Substitutions in an antibody Fv against the NADH:ubiquinone oxidoreductase 24 kD subunit

The target is the NADH:ubiquinone oxidoreductase 24 kD subunit from Halobacteroidaceae, possibly a single domain of it: MNEITVCVGSSCHLKGAPQIIKKLKKLVRRYDLETEVNLSASFCLGCCTEGVIVKFDEEIITNVSPDNIVDIFYSQLEGEI

The starting Fv, numbered sequentially along each chain, is: VH: QVQLQESGPGLVKPSETLSLTCTVSGFSVSSGVWHWVRQAPGKGLEWLGVINRKGNTRYNTPFTSRLTISVDTSKNQFSLKLSSVTAADTAVYYCARAENLAFGHWGQGTLVTVSS VL: EIVLTQSPDFQSVTPKEKVTITCRASQSASAFLHWYQQKPDQSPKLLIKHVYELQSGIPSRFSGSGSGTDFTLTINSLEAEDAATYYCQQTNRYPYTFGQGTKLEIK

Computed backbone of the complex, before any changes:
């Protein structure tokens, strides 16, 4: 896990993108990942119809919210074999 | 409620293959991250390996040439095969489910004795 | 490989006393450090994940602390049912490793 990109377009902003970014910064800091993980924002990840779009490296995850991002973060770590 | 149960032969002859199955109920095996752990009598816990949701595996260093972990989605099971066993492989074998990297659900354990 | 060394290996403790078990990692485990309890003839039970996250159904007398290479499990008022072997585990790097265990007995 090297890059995390959060959609911050108007629709994603209203669906919780700022809160998702805040939680991701907290997790990255908690596990000392600040030098390994690049957390960034983008306006062009796709259409945010059901929730926020977040990209972990090459994988796009849809329907992300402040309520599920922590579990998604750990799930991404478990997928790194 | 997620439950895991190990099954397989309790006695295996030296040089043969130890084969165990973990039956998963209350959860889809294709949706979990599954581990095997063993414990020699009177000793501590030893991590053996993992299979993730993508079907990729990682094995502990001493077992890389002898260990195979696989999933059978039709039976909702995952399994362990350990080849060329010796008395040193006598242990209680546990299956476990990862829950945010920690092992939140464990099977009851099954003793496998390697003896002539 | 991250080697986890627990202290003490064994401790006999009077009920109601505070018990401290330490886990030292040979290199950083970050906050990927977990604690398990194992009673005789039983499977391990997860007590605490990620250093301090107490699991549902675990009594509040259990707590965890530490970071990096030095971690502690504390039992703030020992009960008779806490007689067991305790293991720390790291999941920061493969292979995952456990400490050698700490056996607690009741005096």
């Amino acid at each position: 896990m090297n890059e995390i990109t959060v959609c911050v377009g108007s629709s994603c902003h209203l669906k919780g993108a700022p809160q998702i970014i805040k939680k991701l910064k907290k997790l990255v800091r908690r596990y000392d990942l600040e030098t390994e993980v690049n957390l960034s924002a983008s306006f062009c990840l796709g259409c945010c119809t059901e929730g926020v779009i977040v990209k972990f490296d090459e994988e796009i995850i849809t329907n992300v919210s402040p309520d599920n991002i922590v579990d998604i973060f750990y799930s991404q770590l478990e997928g790194e074999i | 409620q997620v439950q895991l149960q190990e099954s397989g032969p309790g006695l295996v002859k030296p040089s043969e293959t130890l084969s165990l199955t973990c039956t998963v109920s209350g959860f889809s095996v294709s949706s979990g991250v599954w581990h095997w752990v063993r414990q020699a009598p009177g000793k501590g816990l030893e991590w053996l390996g993992v299979i993730n949701r993508k079907g990729n595996t990682r094995y502990n260093t001493p077992f890389t040439s002898r260990l195979t972990i696989s999933v059978d989605t039709s039976k909702n099971q995952f399994s362990l095969k350990l080849s060329s066993v010796t008395a040193a492989d006598t242990a209680v074998y546990y299956c476990a489910r990862a829950e945010n990297l920690a092992f939140g659900h464990w099977g009851q354990g099954t003793l496998v004795t390697v003896s002539s | 490989e991250i080697v986890l060394t627990q202290s003490p290996d064994f401790q006999s403790v009077t009920p109601k006393e505070k018990v401290t078990i330490t886990c030292r990692a040979s290199q950083s485990a970050s906050a990927f450090l977990h604690w398990y309890q194992q009673k005789p003839d039983q499977s391990p039970k997860l007590l605490i994940k990620h250093v301090y996250e107490l699991q549902s159904g675990i009594p509040s007398r259990f707590s965890g602390s530490g970071s990096g290479t030095d971690f502690t499990l504390t039992i703030n008022s020992l009960e008779a049912e806490d007689a067991a072997t305790y293991y720390c585990q790291q999941t920061n790097r493969y292979p995952y490793t456990f400490g050698q265990g700490t056996k607690l007995e009741i005096k």

All structures and outcomes here come from computation, and none has been measured.

Heavy N56Q and N100L with light F32Y and Y52D, versus the starting design: a large advantage in predicted binding to the start. Originally heavy N100 rests on target Y74, heavy N56 grazes target I81, light F32 lies against target Y31 and L77, and light Y52 leans on target R30. The variant cannot be placed reliably on the target, so there are no new contacts to read, and no single substitution can be blamed.

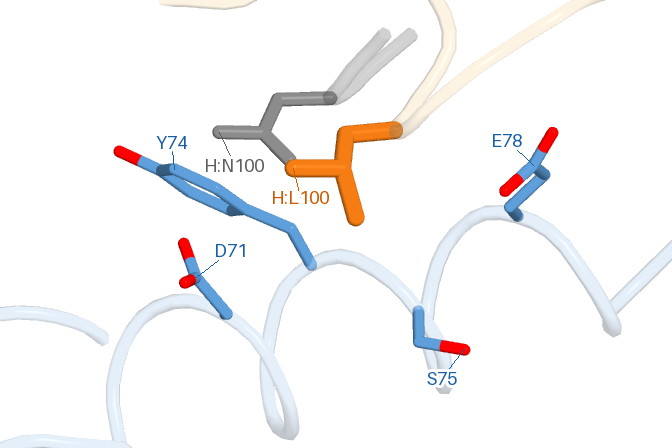
Heavy N100L, with the old side chain in gray, the new one in orange, and target D71, Y74, S75 and E78 in blue. Only one of the repeated predictions is pictured each time, with dashes for its possible hydrogen bonds; the discussion ignores those that don't recur across predictions.

Heavy L101W is predicted to be strongly affinity-reducing. This CDR-H3 leucine sits against L77 and E78 on a target helix, and its backbone hydrogen-bonds to that glutamate. With tryptophan, no dependable binding mode emerges. The indole is probably too large to fit while the loop stays close to the helix.

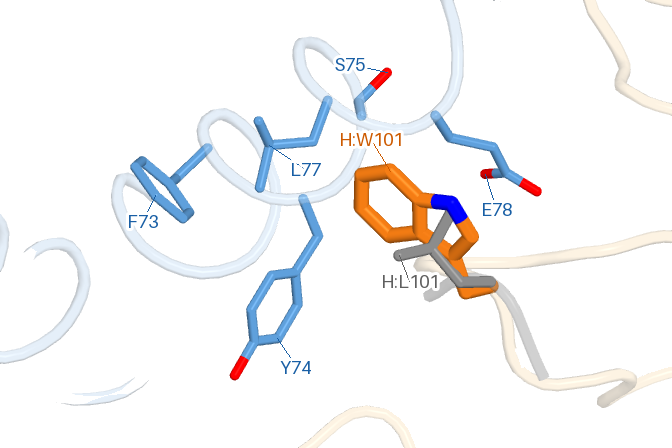
Heavy L101W beside target F73, Y74, S75, L77 and E78.

According to the prediction, heavy N100Y makes the binder about as good as before at holding the target. Like the asparagine, this CDR-H3 tyrosine touches target Y74 and bonds through its backbone to target E78. It also reaches target D71, adding packing and a hydrogen bond, but light H50 loses its contact with target Y74. Gain and loss may cancel, and the starting design stays.

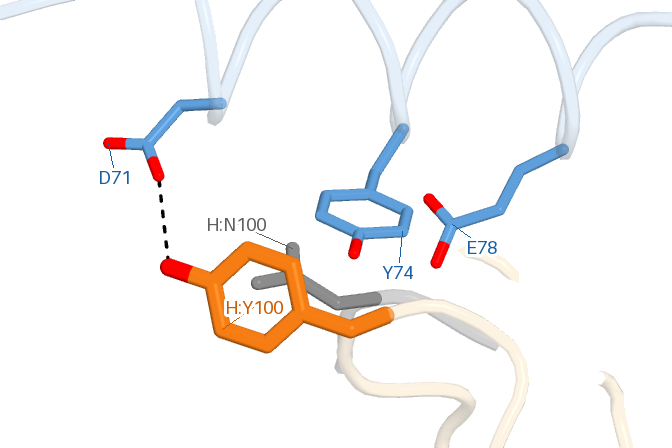
Heavy N100Y with target D71, Y74 and E78.

Heavy N52F versus the starting design: predicted binding favors the start by a wide margin. The CDR-H2 asparagine hydrogen-bonds to the backbone of target G79 and lies against target I81. Phenylalanine cannot make that bond and needs more room, either of which could explain why the variant finds no convincing position on the target.

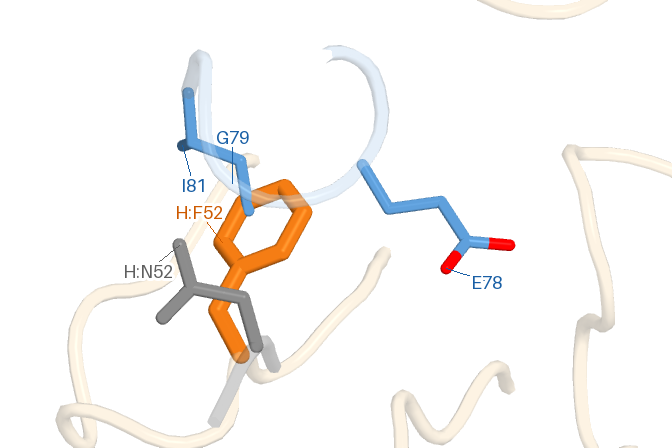
Heavy N52F, with the variant laid onto the earlier design's pose, near target E78, G79 and I81.

Heavy N56Q alone is computed to be affinity-enhancing. The CDR-H2 asparagine only brushes target I81, whereas glutamine, longer by a methylene, packs against it. Light Y94 also gains a hydrogen bond to the backbone of target E80, suggesting that the target's C-terminal tail sits better between the chains. This variant becomes the best design so far.

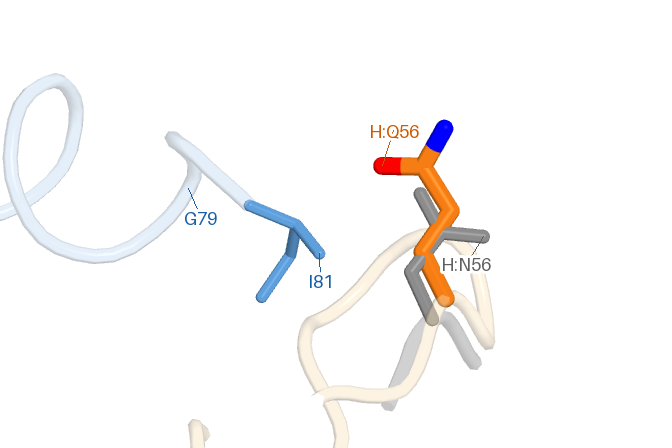
Heavy N56Q next to target G79 and I81.

The prediction is that light A31H makes the binder much worse at holding the target. The CDR-L1 alanine touches target Y31. Histidine keeps that contact, lies against target R30 and hydrogen-bonds to its backbone, so the contacts do not explain the loss. Fitting a larger polar ring here may carry a cost, and alanine stays.

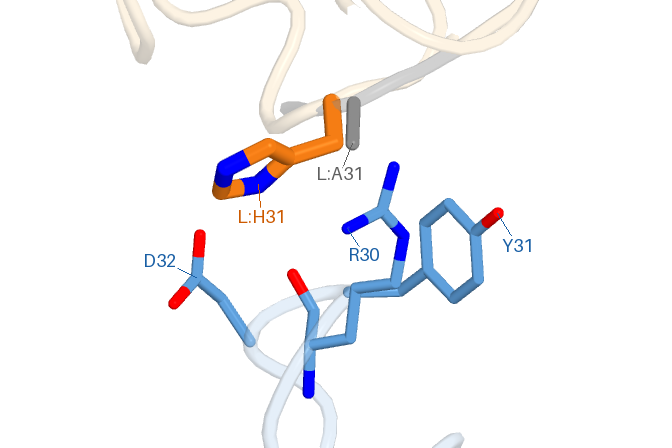
Light A31H with target R30, Y31 and D32.

Heavy N100H with light N92K, versus the best design so far: advantage to the variant in predicted binding. The histidine keeps the asparagine's contacts with target Y74 and E78 and adds a hydrogen bond to target D71. In CDR-L3, where light N92 had no lasting partner, lysine forms a salt bridge with target E36. Either new link to an acidic residue could account for the gain, and both substitutions are carried forward.

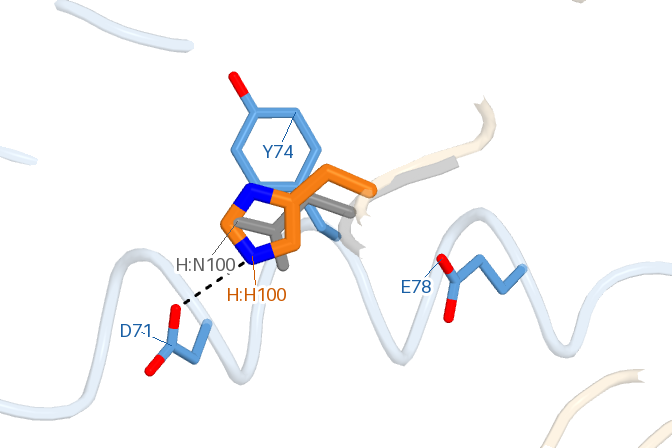
Heavy N100H among target D71, Y74 and E78.

Heavy S31D and Q56E with light A29V and Y52D are, as a set, predicted to be affinity-enhancing. Light Y52, by now hydrogen-bonded to target R30, gives way to an aspartate that forms a salt bridge with it. Heavy Q56 at this stage only skims target G79 and I81, and glutamate restores the packing against that isoleucine. Heavy 31 and light 29 make no persistent target contact before or after. The new charge pair is a plausible cause, though nothing isolates it. All four are kept, and the light Y52D among them shows how little the first variant could say about its individual parts.

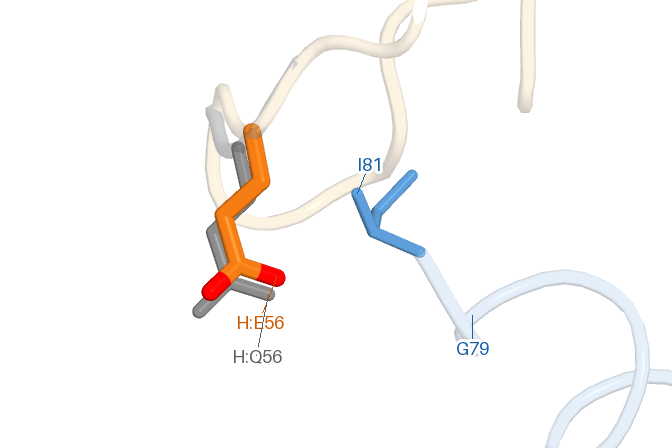
Heavy Q56E beside target G79 and I81.

According to the prediction, heavy V29D with light S30V, A31D and D52T leaves the binder far worse at holding the target. Light S30 hydrogen-bonds to target D32 and the backbone of target Y31, while valine merely grazes target R30. Light D31 gains a salt bridge to that arginine, but light T52 gives one up, and heavy R53 loses its bridge to target E78. Heavy 29 stays out of the interface, though a charge there might disturb CDR-H1. The set is dropped.

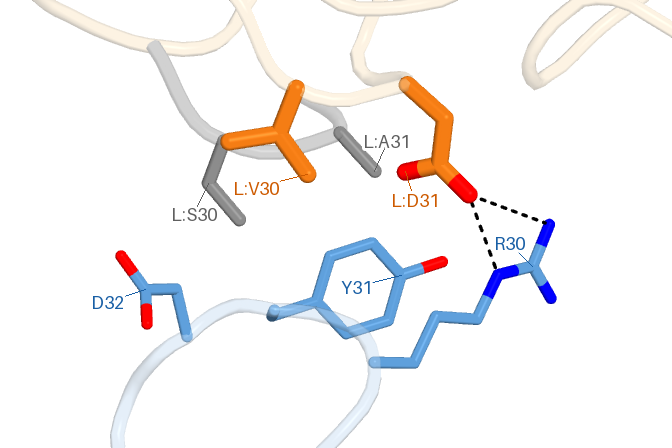
Light S30V and A31D with target R30, Y31 and D32.

Heavy H100Q with light S30F, against the best design so far: the variant falls far behind in predicted binding. Glutamine reproduces the histidine's contacts with target D71, Y74 and E78. Phenylalanine lies against target Y31 and D32 but cannot supply the serine's hydrogen bonds. That points toward the lost hydroxyl, although the pairing leaves the cause open.

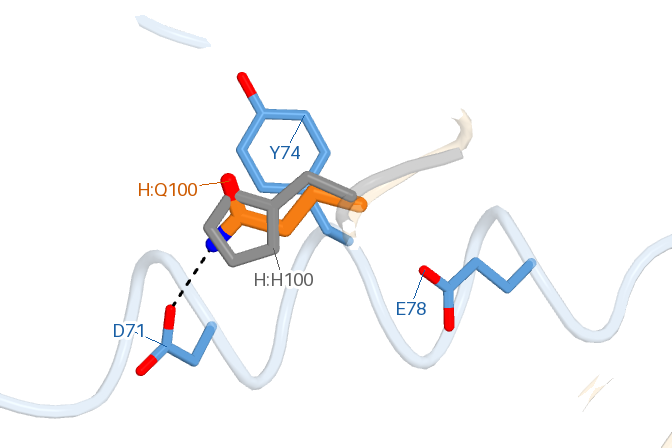
Heavy H100Q near target D71, Y74 and E78.

Heavy H100R with light F32Y is modelled as strongly affinity-reducing. Arginine turns the hydrogen bond with target D71 into a salt bridge and retains the other contacts. Light F32, in CDR-L1, spans target Y31 and L77, whereas tyrosine touches only the former. Its hydroxyl may suit this hydrophobic patch poorly, or the long arginine may be hard to accommodate. Neither is kept.

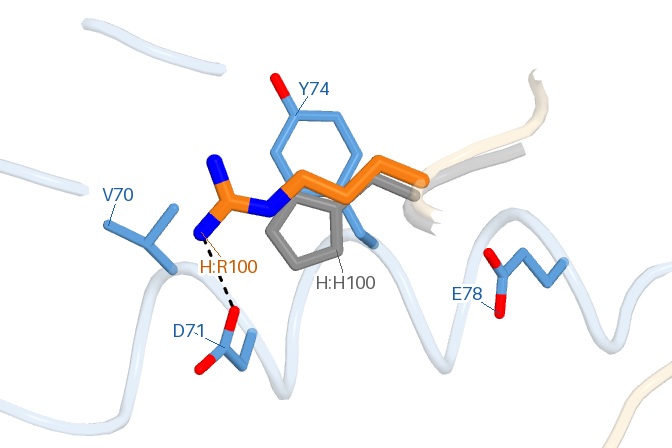
Heavy H100R with target V70, D71, Y74 and E78.

Light S30H with light Y94L is expected to make the binder much worse at holding the target. Histidine still finds hydrogen bonds, to the backbone of target Y31 and D32, but no longer packs against the tyrosine. Leucine trades the bond from light Y94 to the target E80 backbone for contact with target I81. Elsewhere, heavy N52 and light H50 lose their hydrogen bonds to target G79 and Y31 respectively, and heavy A98 leaves target E78. New packing between light F32 and target L33 apparently cannot compensate.

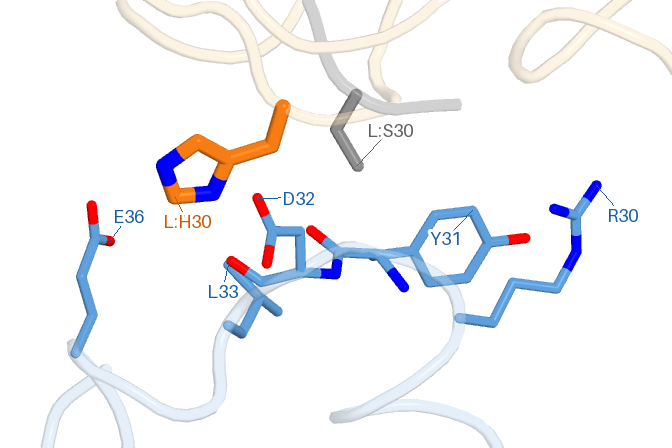
Light S30H alongside target R30, Y31, D32, L33 and E36.

Heavy A98Q and L101R versus the best design so far: a large predicted binding advantage to the existing design. Both CDR-H3 residues originally present nonpolar surface to target E78. Glutamine now hydrogen-bonds to that residue, while arginine bonds to the backbone of target L77 and forms a salt bridge with target E80. However, heavy R53 loses its bridge to target E78 and light S30 its bond to target D32. The longer polar side chains seem to disrupt a close fit around the target's E78.

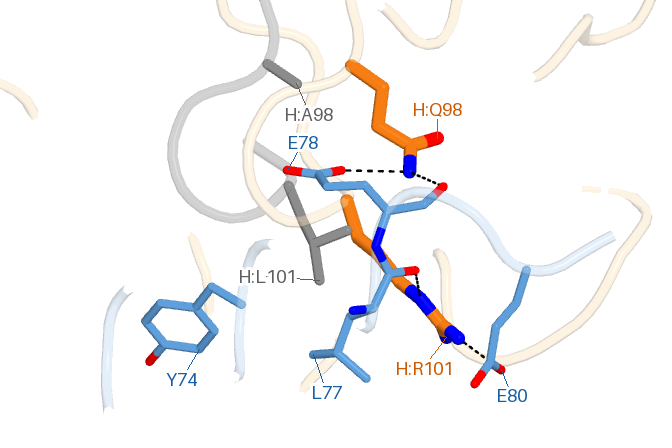
Heavy L101R and A98Q with target Y74, L77, E78 and E80.

Light H50V with light Y94F comes out as sharply affinity-reducing in the prediction. In CDR-L2, valine keeps the backbone bond to target R30 but lacks the histidine's hydrogen bond to target Y31 and its contact with target Y74. Phenylalanine touches target E80 without the hydroxyl that bonded to its backbone. Light A31 and F32 gain contacts, but heavy N52 and H100 lose their bonds to target G79 and D71, and heavy A98 parts from target E78, as though the target has shifted away from the heavy chain.

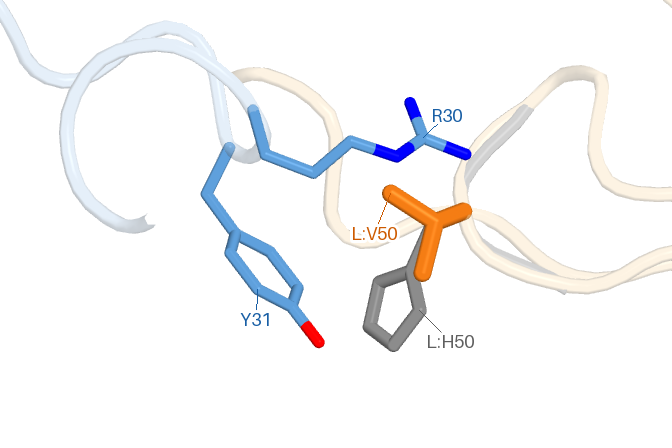
Light H50V, with the old binder laid onto the new pose, near target R30 and Y31.

By the prediction, heavy E56I with heavy H100Y makes the binder far worse at holding the target. Isoleucine still meets target I81. Tyrosine reaches target D71 and Y74, but the backbone bond to target E78 is gone, and light H50 again loses target Y74. Heavy R53 gains a bond to target S75, while heavy A98 and light Y94 lose their contacts. Tyrosine was neutral against asparagine earlier, so it may simply fall short of histidine, or the loss of heavy E56 may matter.

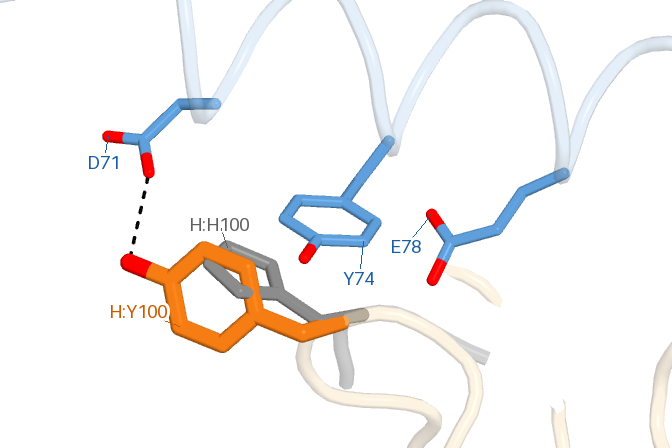
Heavy H100Y beside target D71, Y74 and E78.

Heavy V50A and E56R versus the best design so far: predicted binding strongly favors the existing design. Heavy 50 hardly reaches target I81 as either residue, and arginine loses the glutamate's packing there. Heavy R58 and light Y94 lose their bonds to the backbone of target I81 and E80, and heavy A98 its contact with target E78. Placing another positive charge near heavy R58 may unsettle the site that holds the tail.

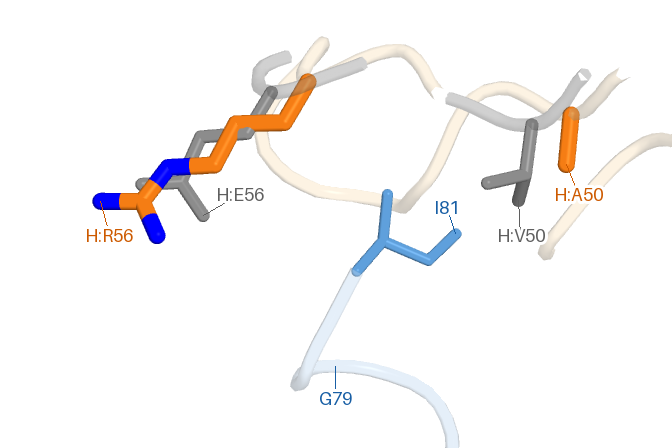
Heavy E56R and V50A with target G79 and I81.

The best design overall carries heavy S31D, N56E and N100H with light A29V, Y52D and N92K. Its interface is confidently modelled, and it is predicted to bind far better than the start. Its sequence is: VH: QVQLQESGPGLVKPSETLSLTCTVSGFSVSDGVWHWVRQAPGKGLEWLGVINRKGETRYNTPFTSRLTISVDTSKNQFSLKLSSVTAADTAVYYCARAEHLAFGHWGQGTLVTVSS VL: EIVLTQSPDFQSVTPKEKVTITCRASQSVSAFLHWYQQKPDQSPKLLIKHVDELQSGIPSRFSGSGSGTDFTLTINSLEAEDAATYYCQQTKRYPYTFGQGTKLEIK

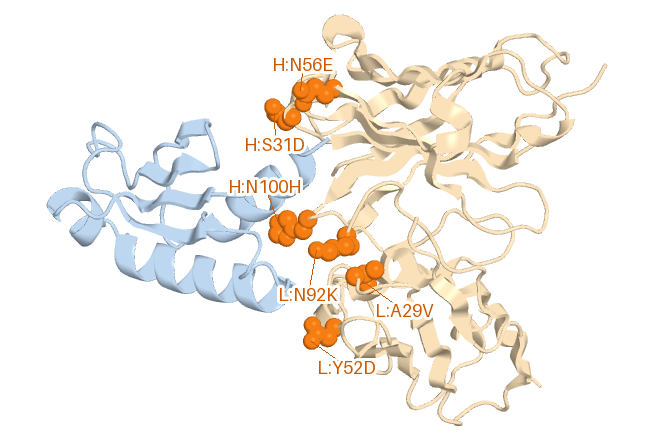
The whole final complex, with the target in pale blue, the binder in pale orange and the side chains that differ from the start as orange spheres.

Along the target helix bearing D71, Y74, L77 and E78, the predictions favor a closely fitted CDR-H3. Histidine at heavy 100 offers both a hydrogen bond and a ring for packing. Modest nonpolar side chains at heavy V33, A98 and L101 surround target E78, while heavy R53 pairs with its charge.

Around target R30, Y31 and D32, they favor acidic residues at light 52 and 53, a small hydroxyl at light 30, alanine at light 31, phenylalanine at light 32 and histidine at light 50. The target's tail, G79 to I81, is best served by side chains that hydrogen-bond to its backbone, namely heavy N52, heavy R58 and light Y94, with heavy E56 packed alongside. The role of light K92 is less certain, since its salt bridge does not appear in the final interface.

The clearest thing to avoid is added bulk at heavy 52, heavy 101 or light 31, where a large ring alone sharply lowers predicted binding. Most other preferences rest on combined substitutions or on contacts alone and are more tentative. Taken together, the predictions favor keeping the hydrogen bonds of light S30, H50 and Y94 over exchanging them for hydrophobic contact, and they disfavor new salt bridges that come at the expense of the existing fit.